# Nanobody variants against a Pseudomonas DUF2845 protein

The target is a DUF2845 domain-containing protein from Pseudomonas, and the sequence used may cover just one domain of it.

Target sequence: MRTYLMSCFALLAVCSSAEASTLRCGSQLISAGDRAFEVQQKCGAPVSQEVIGSKETFSGNYRQSEQVRIEEWIYGPDHGMYQYLRFEGGRLVRIDSKRGN

Starting nanobody: QVQLVESGGGLVQAGGSLRLSCAASGRTSSILSLAWFRRAPGKEREFVAAISVRSGNTYYTDSVKGRFTISRDHAKNTVSLQMNSLRPEDTAVYYCAASVLDEDTGYIDQSWGQGTRVTVSA

The predicted pose of the binder on its target:
């Protein structure tokens, strides 16, 4: 008796663990958790800054909610590389490096 | 909350020079950086130059490095763009922009001027 009927459900758990990522701007470092003004002081003004969405956050046992702004900042090019910085609620949460071509 | 007014645009021959000015008023103490952007006909707005208020560090797009100089007069709350060795491809409307800290939210918002037109003839 063969019992090999396995439905392979590929559970694509889009589990974004908080990535501890850093970026060097001259002699200074930025990292996840930094406030937007700290990033701008260390790295200067981005070449692009856009609001790309919002999300709802909750405090006080769901009795209060706030809409926080999601922003993307772009730095570069530097040696062909662009840095894409995601901010949520005014805090850096992600840095992605992409080659521009 | 922050108002920006550009001046100094005009018509200039290739190889010539022009100086743009931008006067900031309102909540100027919340300004983190001042910048110049430009929009050529049929193109998207692009970054030209910026200056950080606290550090004084300057930043330029590659096509203007060595030709353009951004500077700030702290006492007058003005930012200037000295444009030398102008080329026809520098023809655009130039916009002053400010990165403004909203201390209540921690967001950095941009305020924009109305723009000043620069035409560089061959």
């Amino acid at each position: 008796m063969r019992t090999y009927l396995m439905s392979c459900f590929a559970l694509l758990a889009v589990c974004s663990s908080a990535e501890a990522s850093t970026l060097r701007c001259g002699s200074q470092l930025i990292s996840a958790g930094d406030r937007a003004f700290e990033v701008q002081q260390k790295c200067g003004a981005p070449v692009s800054q856009e609001v790309i969405g919002s999300k709802e956050t909750f405090s006080g046992n769901y009795r209060q909610s706030e809409q926080v702004r999601i922003e993307e900042w772009i730095y570069g090019p530097d040696h062909g590389m662009y840095q894409y910085l995601r901010f949520e609620g005014g805090r850096l949460v992600r840095i992605d490096s992409k080659r521009g071509n | 909350q922050v108002q920006l007014v550009e001046s100094g645009g005009g018509l200039v021959q290739a190889g010539g020079s022009l100086r743009l000015s931008c006067a900031a008023s309102g909540r100027t103490s919340s300004i983190l950086s001042l910048a110049w952007f430009r929009r050529a006909p049929g193109k998207e707005r692009e970054f030209v130059a910026a200056i950080s208020v606290r550090s004084g560090n300057t930043y330029y797009t590659d096509s203007v490095k060595g030709r353009f100089t951004i500077s700030r007069d702290h006492a007058k709350n003005t930012v200037s763009l000295q444009m030398n060795s102008l080329r026809p491809e520098d023809t655009a409307v130039y916009y002053c922009a400010a990165s403004v800290l909203d201390e209540d939210t921690g967001y950095i918002d941009q305020s924009w001027g109305q723009g000043t037109r620069v035409t560089v003839s061959a």

The site on the target combines helical residues (A36, F37, Q40, Q41), strand residues (V47, Q49, V68, R69, E71, W73) and loop residues (A45, P46, P77, G89, G90). Numbering runs sequentially along each chain and follows no antibody scheme.

All structures and outcomes here are computed, not measured, and real binding may differ. Each design is made from the template, meaning the best design so far, and compared with it.

## CDR3 and its neighbours

Design 1 is T105L+Y107K, both in CDR3. Binder T105 has no stable contact, while Y107 lies against target R69, G89 and G90 and hydrogen-bonds to the R69 backbone. Note on T105L+Y107K: predicted binding goes down sharply. The nanobody can no longer be placed reliably, so there are no new contacts to read. Lysine lacks the flat ring and would bring positive charge near target R69, a plausible cause, though T105L may contribute.

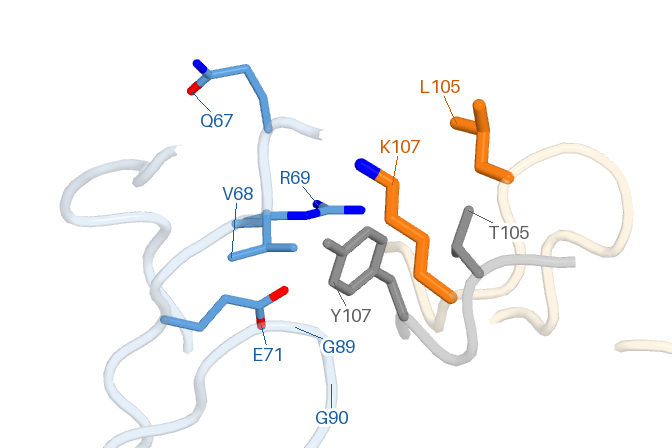
Y107K+T105L laid onto the template's pose near target R69, G89 and G90, with old side chains gray, new ones orange and target residues blue. Each close-up shows one of several predicted models, with close polar atoms joined by dashes; the discussion ignores those that don't recur across predictions.

Design 2 is S99R+T105N. Binder S99, in CDR3, hydrogen-bonds to target Q40, and T105 has no regular partner. Our model suggests that S99R+T105N greatly hinders recognition of the target. No dependable complex emerges. Arginine may be too long for a spot where a short hydroxyl reaches Q40.

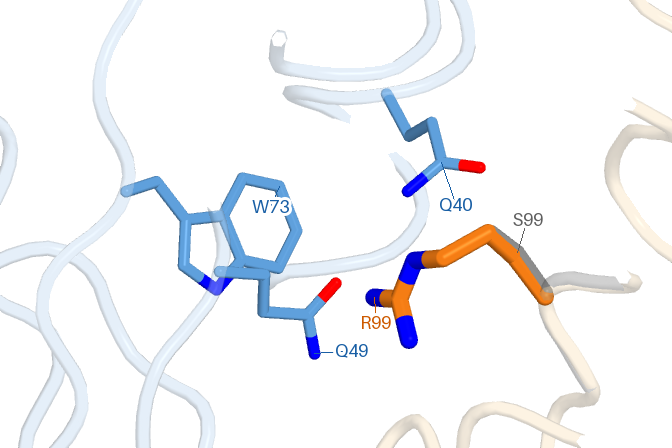
S99R laid onto the template's pose, with target Q40, Q49 and W73.

Design 3 is S33T+Y107S+Q110Y. Binder S33, in CDR1, also hydrogen-bonds to target Q40, while Y107 covers the target's R69 patch and Q110 grazes target Q49. The variant looks, in prediction, like a far worse binder than the template. Its placement is uncertain. Serine at 107 keeps a hydroxyl but lacks tyrosine's reach and surface, which is one possible explanation among three changes.

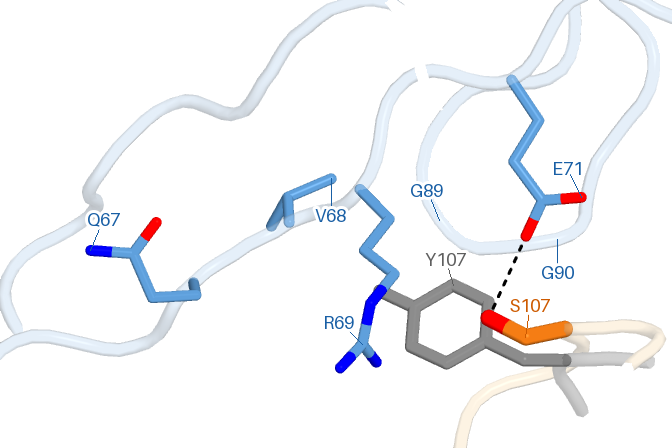
Y107S beside target R69, G89 and G90.

Design 4 is Y59V+S99N. Binder Y59, in CDR2, rests on target G44, and S99 bonds to target Q40. The predicted affinity flag points steeply down, and the bound geometry is unresolved. Asparagine can form hydrogen bonds, but perhaps not with serine's geometry. The loss of the ring at 59 cannot be judged separately.

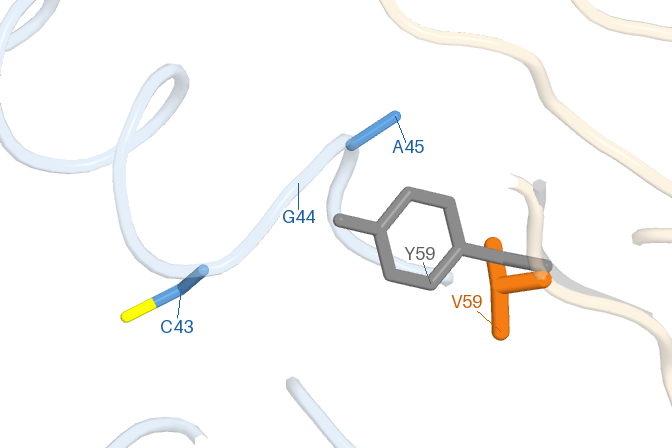
Y59V laid onto the template's pose, with target C43, G44 and A45.

Design 5 is S33L+I108Y+D109Q. Binder S33 bonds to target Q40, and D109 forms a salt bridge with target R69. Binder I108, in CDR3, nestles among target A36, F37, Q40 and W73, with its backbone hydrogen-bonded to Q49. What this set does, basically, is greatly reduce predicted binding. No trustworthy arrangement remains. Tyrosine may overfill the largely hydrophobic space around 108, while the other changes remove a hydroxyl and a charge.

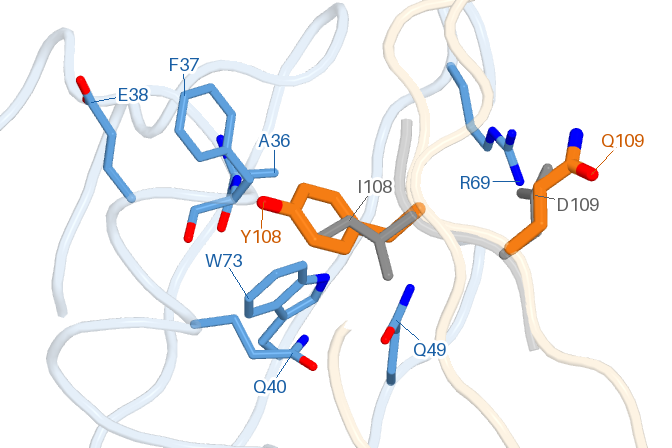
I108Y+D109Q laid onto the template's pose among target A36, F37, Q40, R69 and W73.

Design 6 is R54S+G106E+Y107L. Binder R54, in CDR2, brushes target Q41, G106 skims target A36 and G90, and Y107 lies on the R69 patch. Note on these changes: modelled binding falls a long way. The new contacts cannot be assigned. Leucine cannot supply tyrosine's side-chain hydrogen bond, and replacing glycine may strain CDR3.

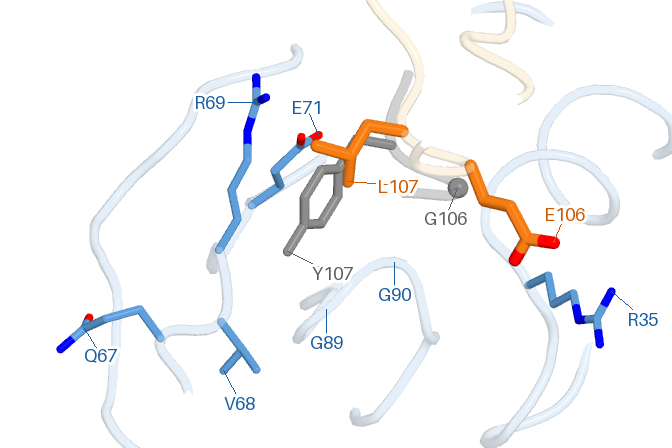
Y107L+G106E near target R35, R69, G89 and G90.

## CDR1 and CDR2 along the target helix

Design 7 is L32P+T105V. Binder L32, in CDR1, leans on target F37, whereas T105 makes no lasting contact. Our model suggests that the pair severely hinders recognition. It finds no convincing way to seat the nanobody. Proline may both distort CDR1 and withdraw hydrophobic cover from F37, although its effect is not isolated.

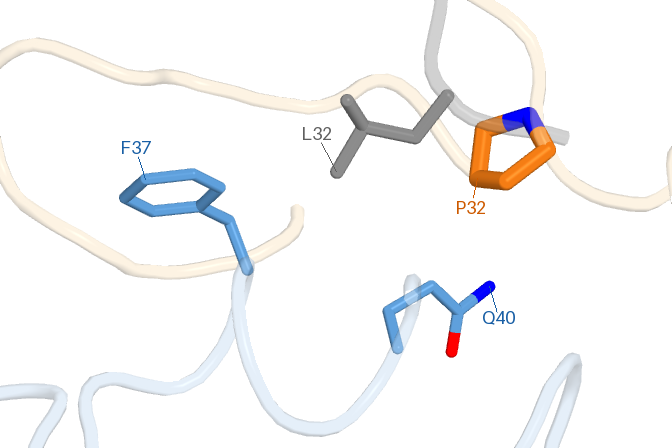
L32P with target F37 and Q40.

Design 8 is R54S+Y59T. Binder R54 only just reaches target Q41, and Y59 rests on target G44. The R54S+Y59T variant looks like a better binder than the template in prediction, and becomes the new template. S54 remains at the fringe of Q41, and T59 has no persistent contact. These contacts do not explain the gain, but they suggest that neither large side chain is essential.

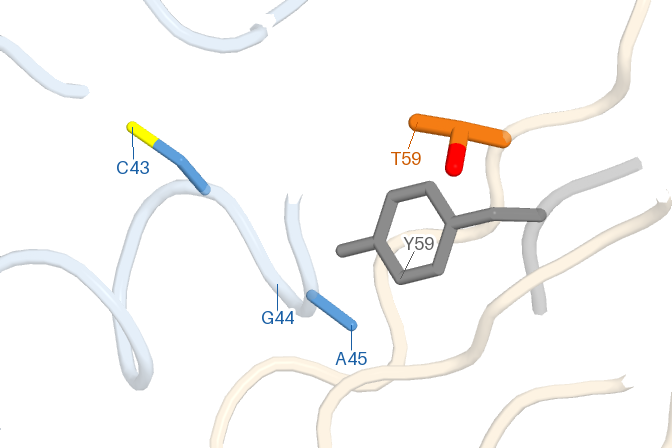
Y59T with target C43, G44 and A45.

Design 9 is A50L+S55Y, both in CDR2. Binder A50 lightly meets target A45, and S55 hydrogen-bonds to the backbone of target Q41. The computed affinity flag is down by a wide margin, with no reliable placement. Both changes add bulk, which may crowd the target surface and cost the bond to Q41.

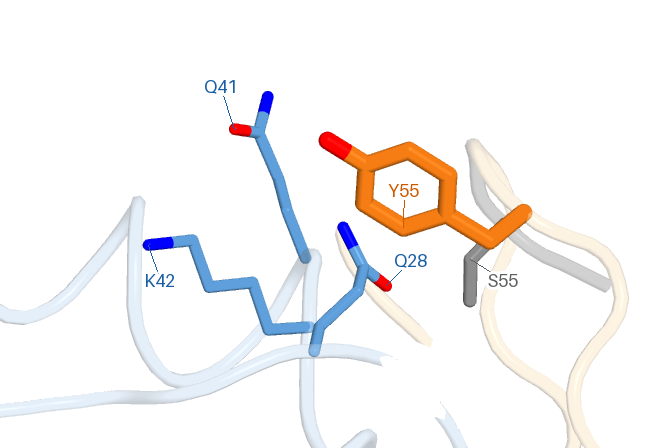
S55Y laid onto the template's pose, with target Q28, Q41 and K42.

## The CDR3 contacts and the CDR2 rim

Design 10 is Y107L+I108V. Binder Y107 covers target R69, G89 and G90, and I108 sits between the target helix and W73. What the pair does, basically, is cut predicted binding drastically. The complex is poorly defined. Both replacements are hydrophobic but smaller, so hydrophobicity alone seems insufficient for this pair of positions.

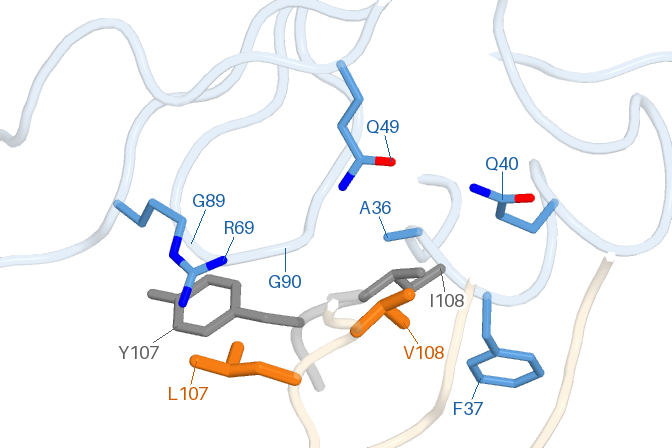
I108V+Y107L laid onto the template's pose near target A36, F37, Q40 and R69.

Design 11 is S99R+D109N. Binder S99 bonds to target Q40, and D109 pairs with target R69. Note on S99R+D109N: expected binding goes far down. The prediction settles on no clear orientation. Asparagine removes the charge at 109, but the change shared with design 2 is S99R, which strengthens the suspicion of crowding near Q40.

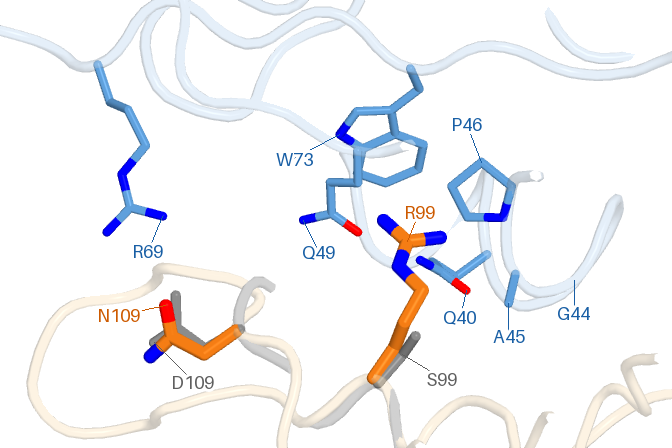
S99R+D109N laid onto the template's pose, with target Q40, Q49, R69 and W73.

Design 12 is S54A+D109S. Binder S54 grazes target Q41, and D109 holds the salt bridge to target R69. Our model suggests that S54A+D109S enhances recognition of the target, and both changes enter the template. A54 now sits against Q41, while S109 has no consistent partner. Closer packing at 54 may help, though neither change is tested alone. The salt bridge appears dispensable in this setting.

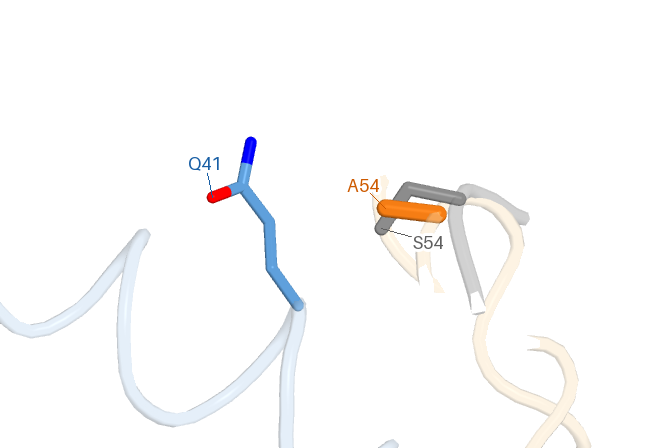
S54A beside target Q41.

Design 13 is T59A+I108L. In this template, binder T59 brushes target C43, and I108 contacts target A36, Q40 and W73 while its backbone bonds to Q49. The modelled variant looks like a much worse binder than the template. It has no credible docked position. Leucine matches isoleucine in size but branches differently, so shape may matter at 108, with T59A a possible contributor.

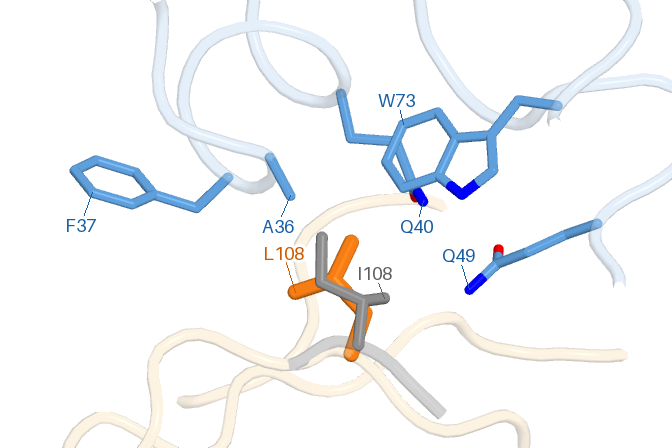
I108L among target A36, F37, Q40, Q49 and W73.

Design 14 is A54S+S109D+Q110W. Binder A54 sits against target Q41, S109 lacks a stable contact, and Q110 hydrogen-bonds to target Q49. The predicted affinity flag is up, and this design becomes the template. W110 keeps a hydrogen bond to Q49 and also lies against target A45 and Q49. D109 regains its salt bridge, S54 eases away from Q41, and binder S33 loses its contacts with target G44 and A45.

Because two changes are reversions, this design differs from design 8 only by Q110W, so its advantage over that design belongs to tryptophan. The likely reason is that the indole adds a broad packing surface while still offering a hydrogen-bond donor.

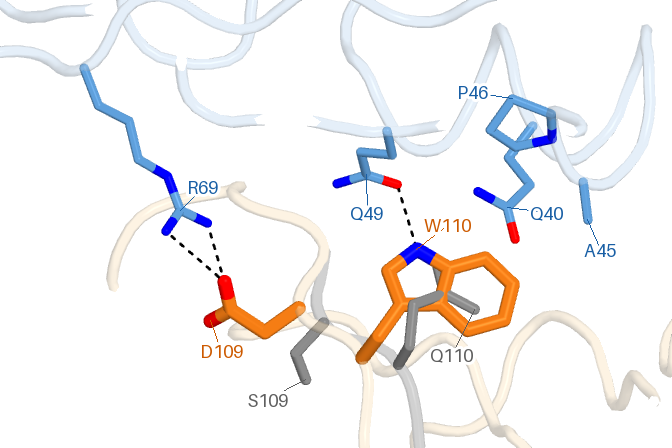
Q110W+S109D with target A45, Q49 and R69.

## Around target Q40 and R69

Design 15 is S33I+Y107F. Binder S33 hydrogen-bonds to target Q40, and Y107 to the backbone of target R69. What S33I+Y107F does, basically, is reduce predicted binding, so the template stays. I33 presses against target Q40, G44 and A45, and F107 keeps the ring contacts, but both hydrogen bonds are gone. Binder L32 also loses contact with Q40, W110 loses A45, and D109 comes close to the like charge of target E71. Nonpolar packing apparently does not make up for the two missing hydroxyls.

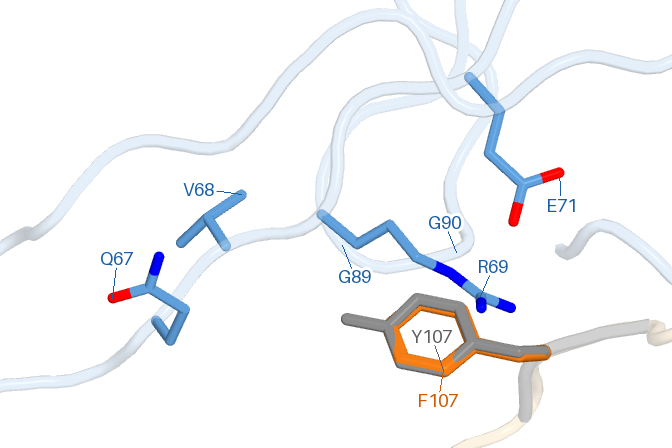
Y107F with target R69, E71, G89 and G90.

Design 16 is S54R+S99Y+Y107L. Binder S54 skims target Q41, S99 bonds to target Q40, and Y107 lies on the R69 patch. Note on this trio: computed binding drops heavily. The interface cannot be resolved. Bulk at 99 and loss of the ring at 107 are both plausible causes, in line with earlier designs.

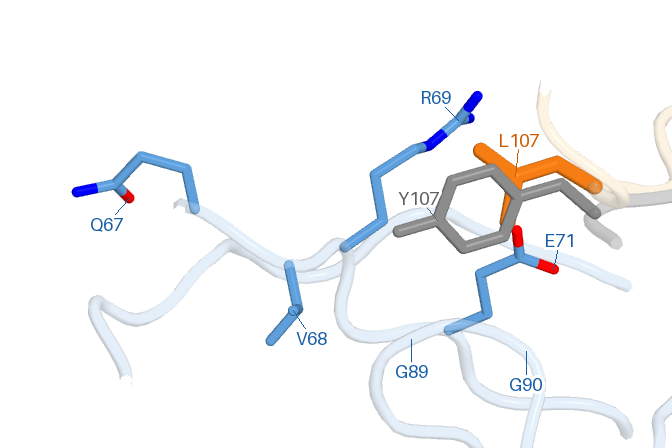
Y107L near target R69, G89 and G90.

Design 17 is L32I+S33E+G106P. Binder L32 contacts target F37 and Q40, S33 bonds to Q40, and G106 lies just within reach of target A36 and G90. Our model suggests that these changes strongly hinder recognition. No well-defined complex results. Proline may forbid a backbone shape that glycine allows, and glutamate may bury a charge near Q40, but the effects cannot be separated.

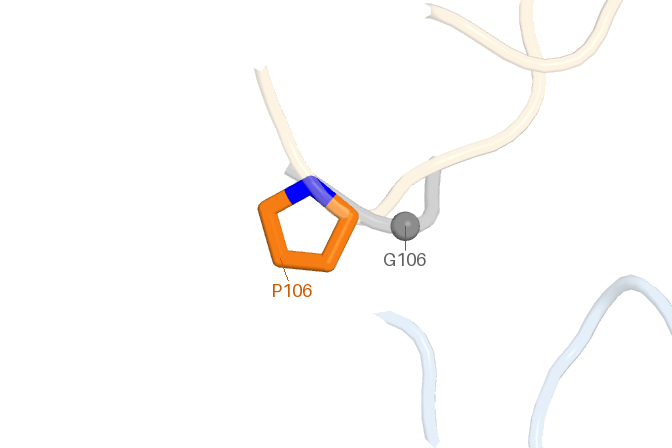
G106P laid onto the template's pose, with no target residue close enough to be drawn.

## The whole interface

The best design overall is design 14, which carries R54S+Y59T+Q110W relative to the start. It is predicted to bind far better than the starting nanobody, and its interface is modelled with confidence.

Final nanobody: QVQLVESGGGLVQAGGSLRLSCAASGRTSSILSLAWFRRAPGKEREFVAAISVSSGNTTYTDSVKGRFTISRDHAKNTVSLQMNSLRPEDTAVYYCAASVLDEDTGYIDWSWGQGTRVTVSA

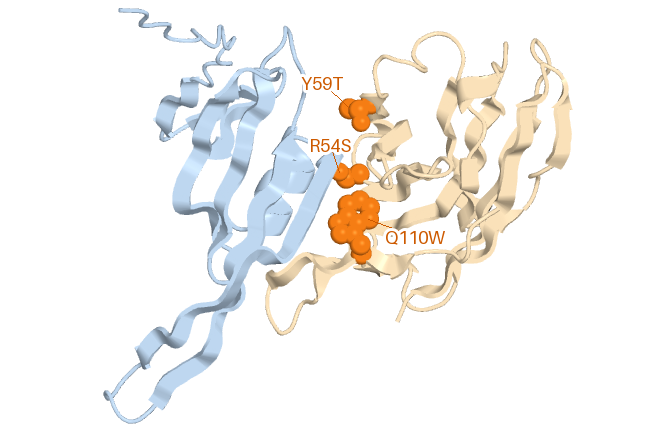
The whole final complex, with the target pale blue, the binder pale orange and side chains that differ from the start as orange spheres.

The predictions favor an interface carried largely by CDR3. Binder 108 suits isoleucine, fitted against target A36, F37, Q40 and W73. Binder 107 suits tyrosine, with a ring for target R69, G89 and G90 and a hydroxyl for the R69 backbone. Tryptophan at 110, the one change whose benefit is isolated, combines packing on target A45 and Q49 with a hydrogen bond. Aspartate at 109 pairs with target R69, although serine is tolerated alongside A54.

Around this core, the predictions favor small hydroxyl side chains at binder 33 and 99 to bond with target Q40. Hydrophobic binder residues complete the surface, with L32 and L101 on target F37 and framework F47 on target V47. Small residues suffice at binder 54 and 59.

The predictions disfavor designs that enlarge binder 33 or 99, add bulk at 50 and 55, remove the ring at 107, reshape 108 or put proline at 32 or 106. Each of these changes appears only in combination with others, so the warnings are firmest where they recur, at 33, 99, 107 and 108.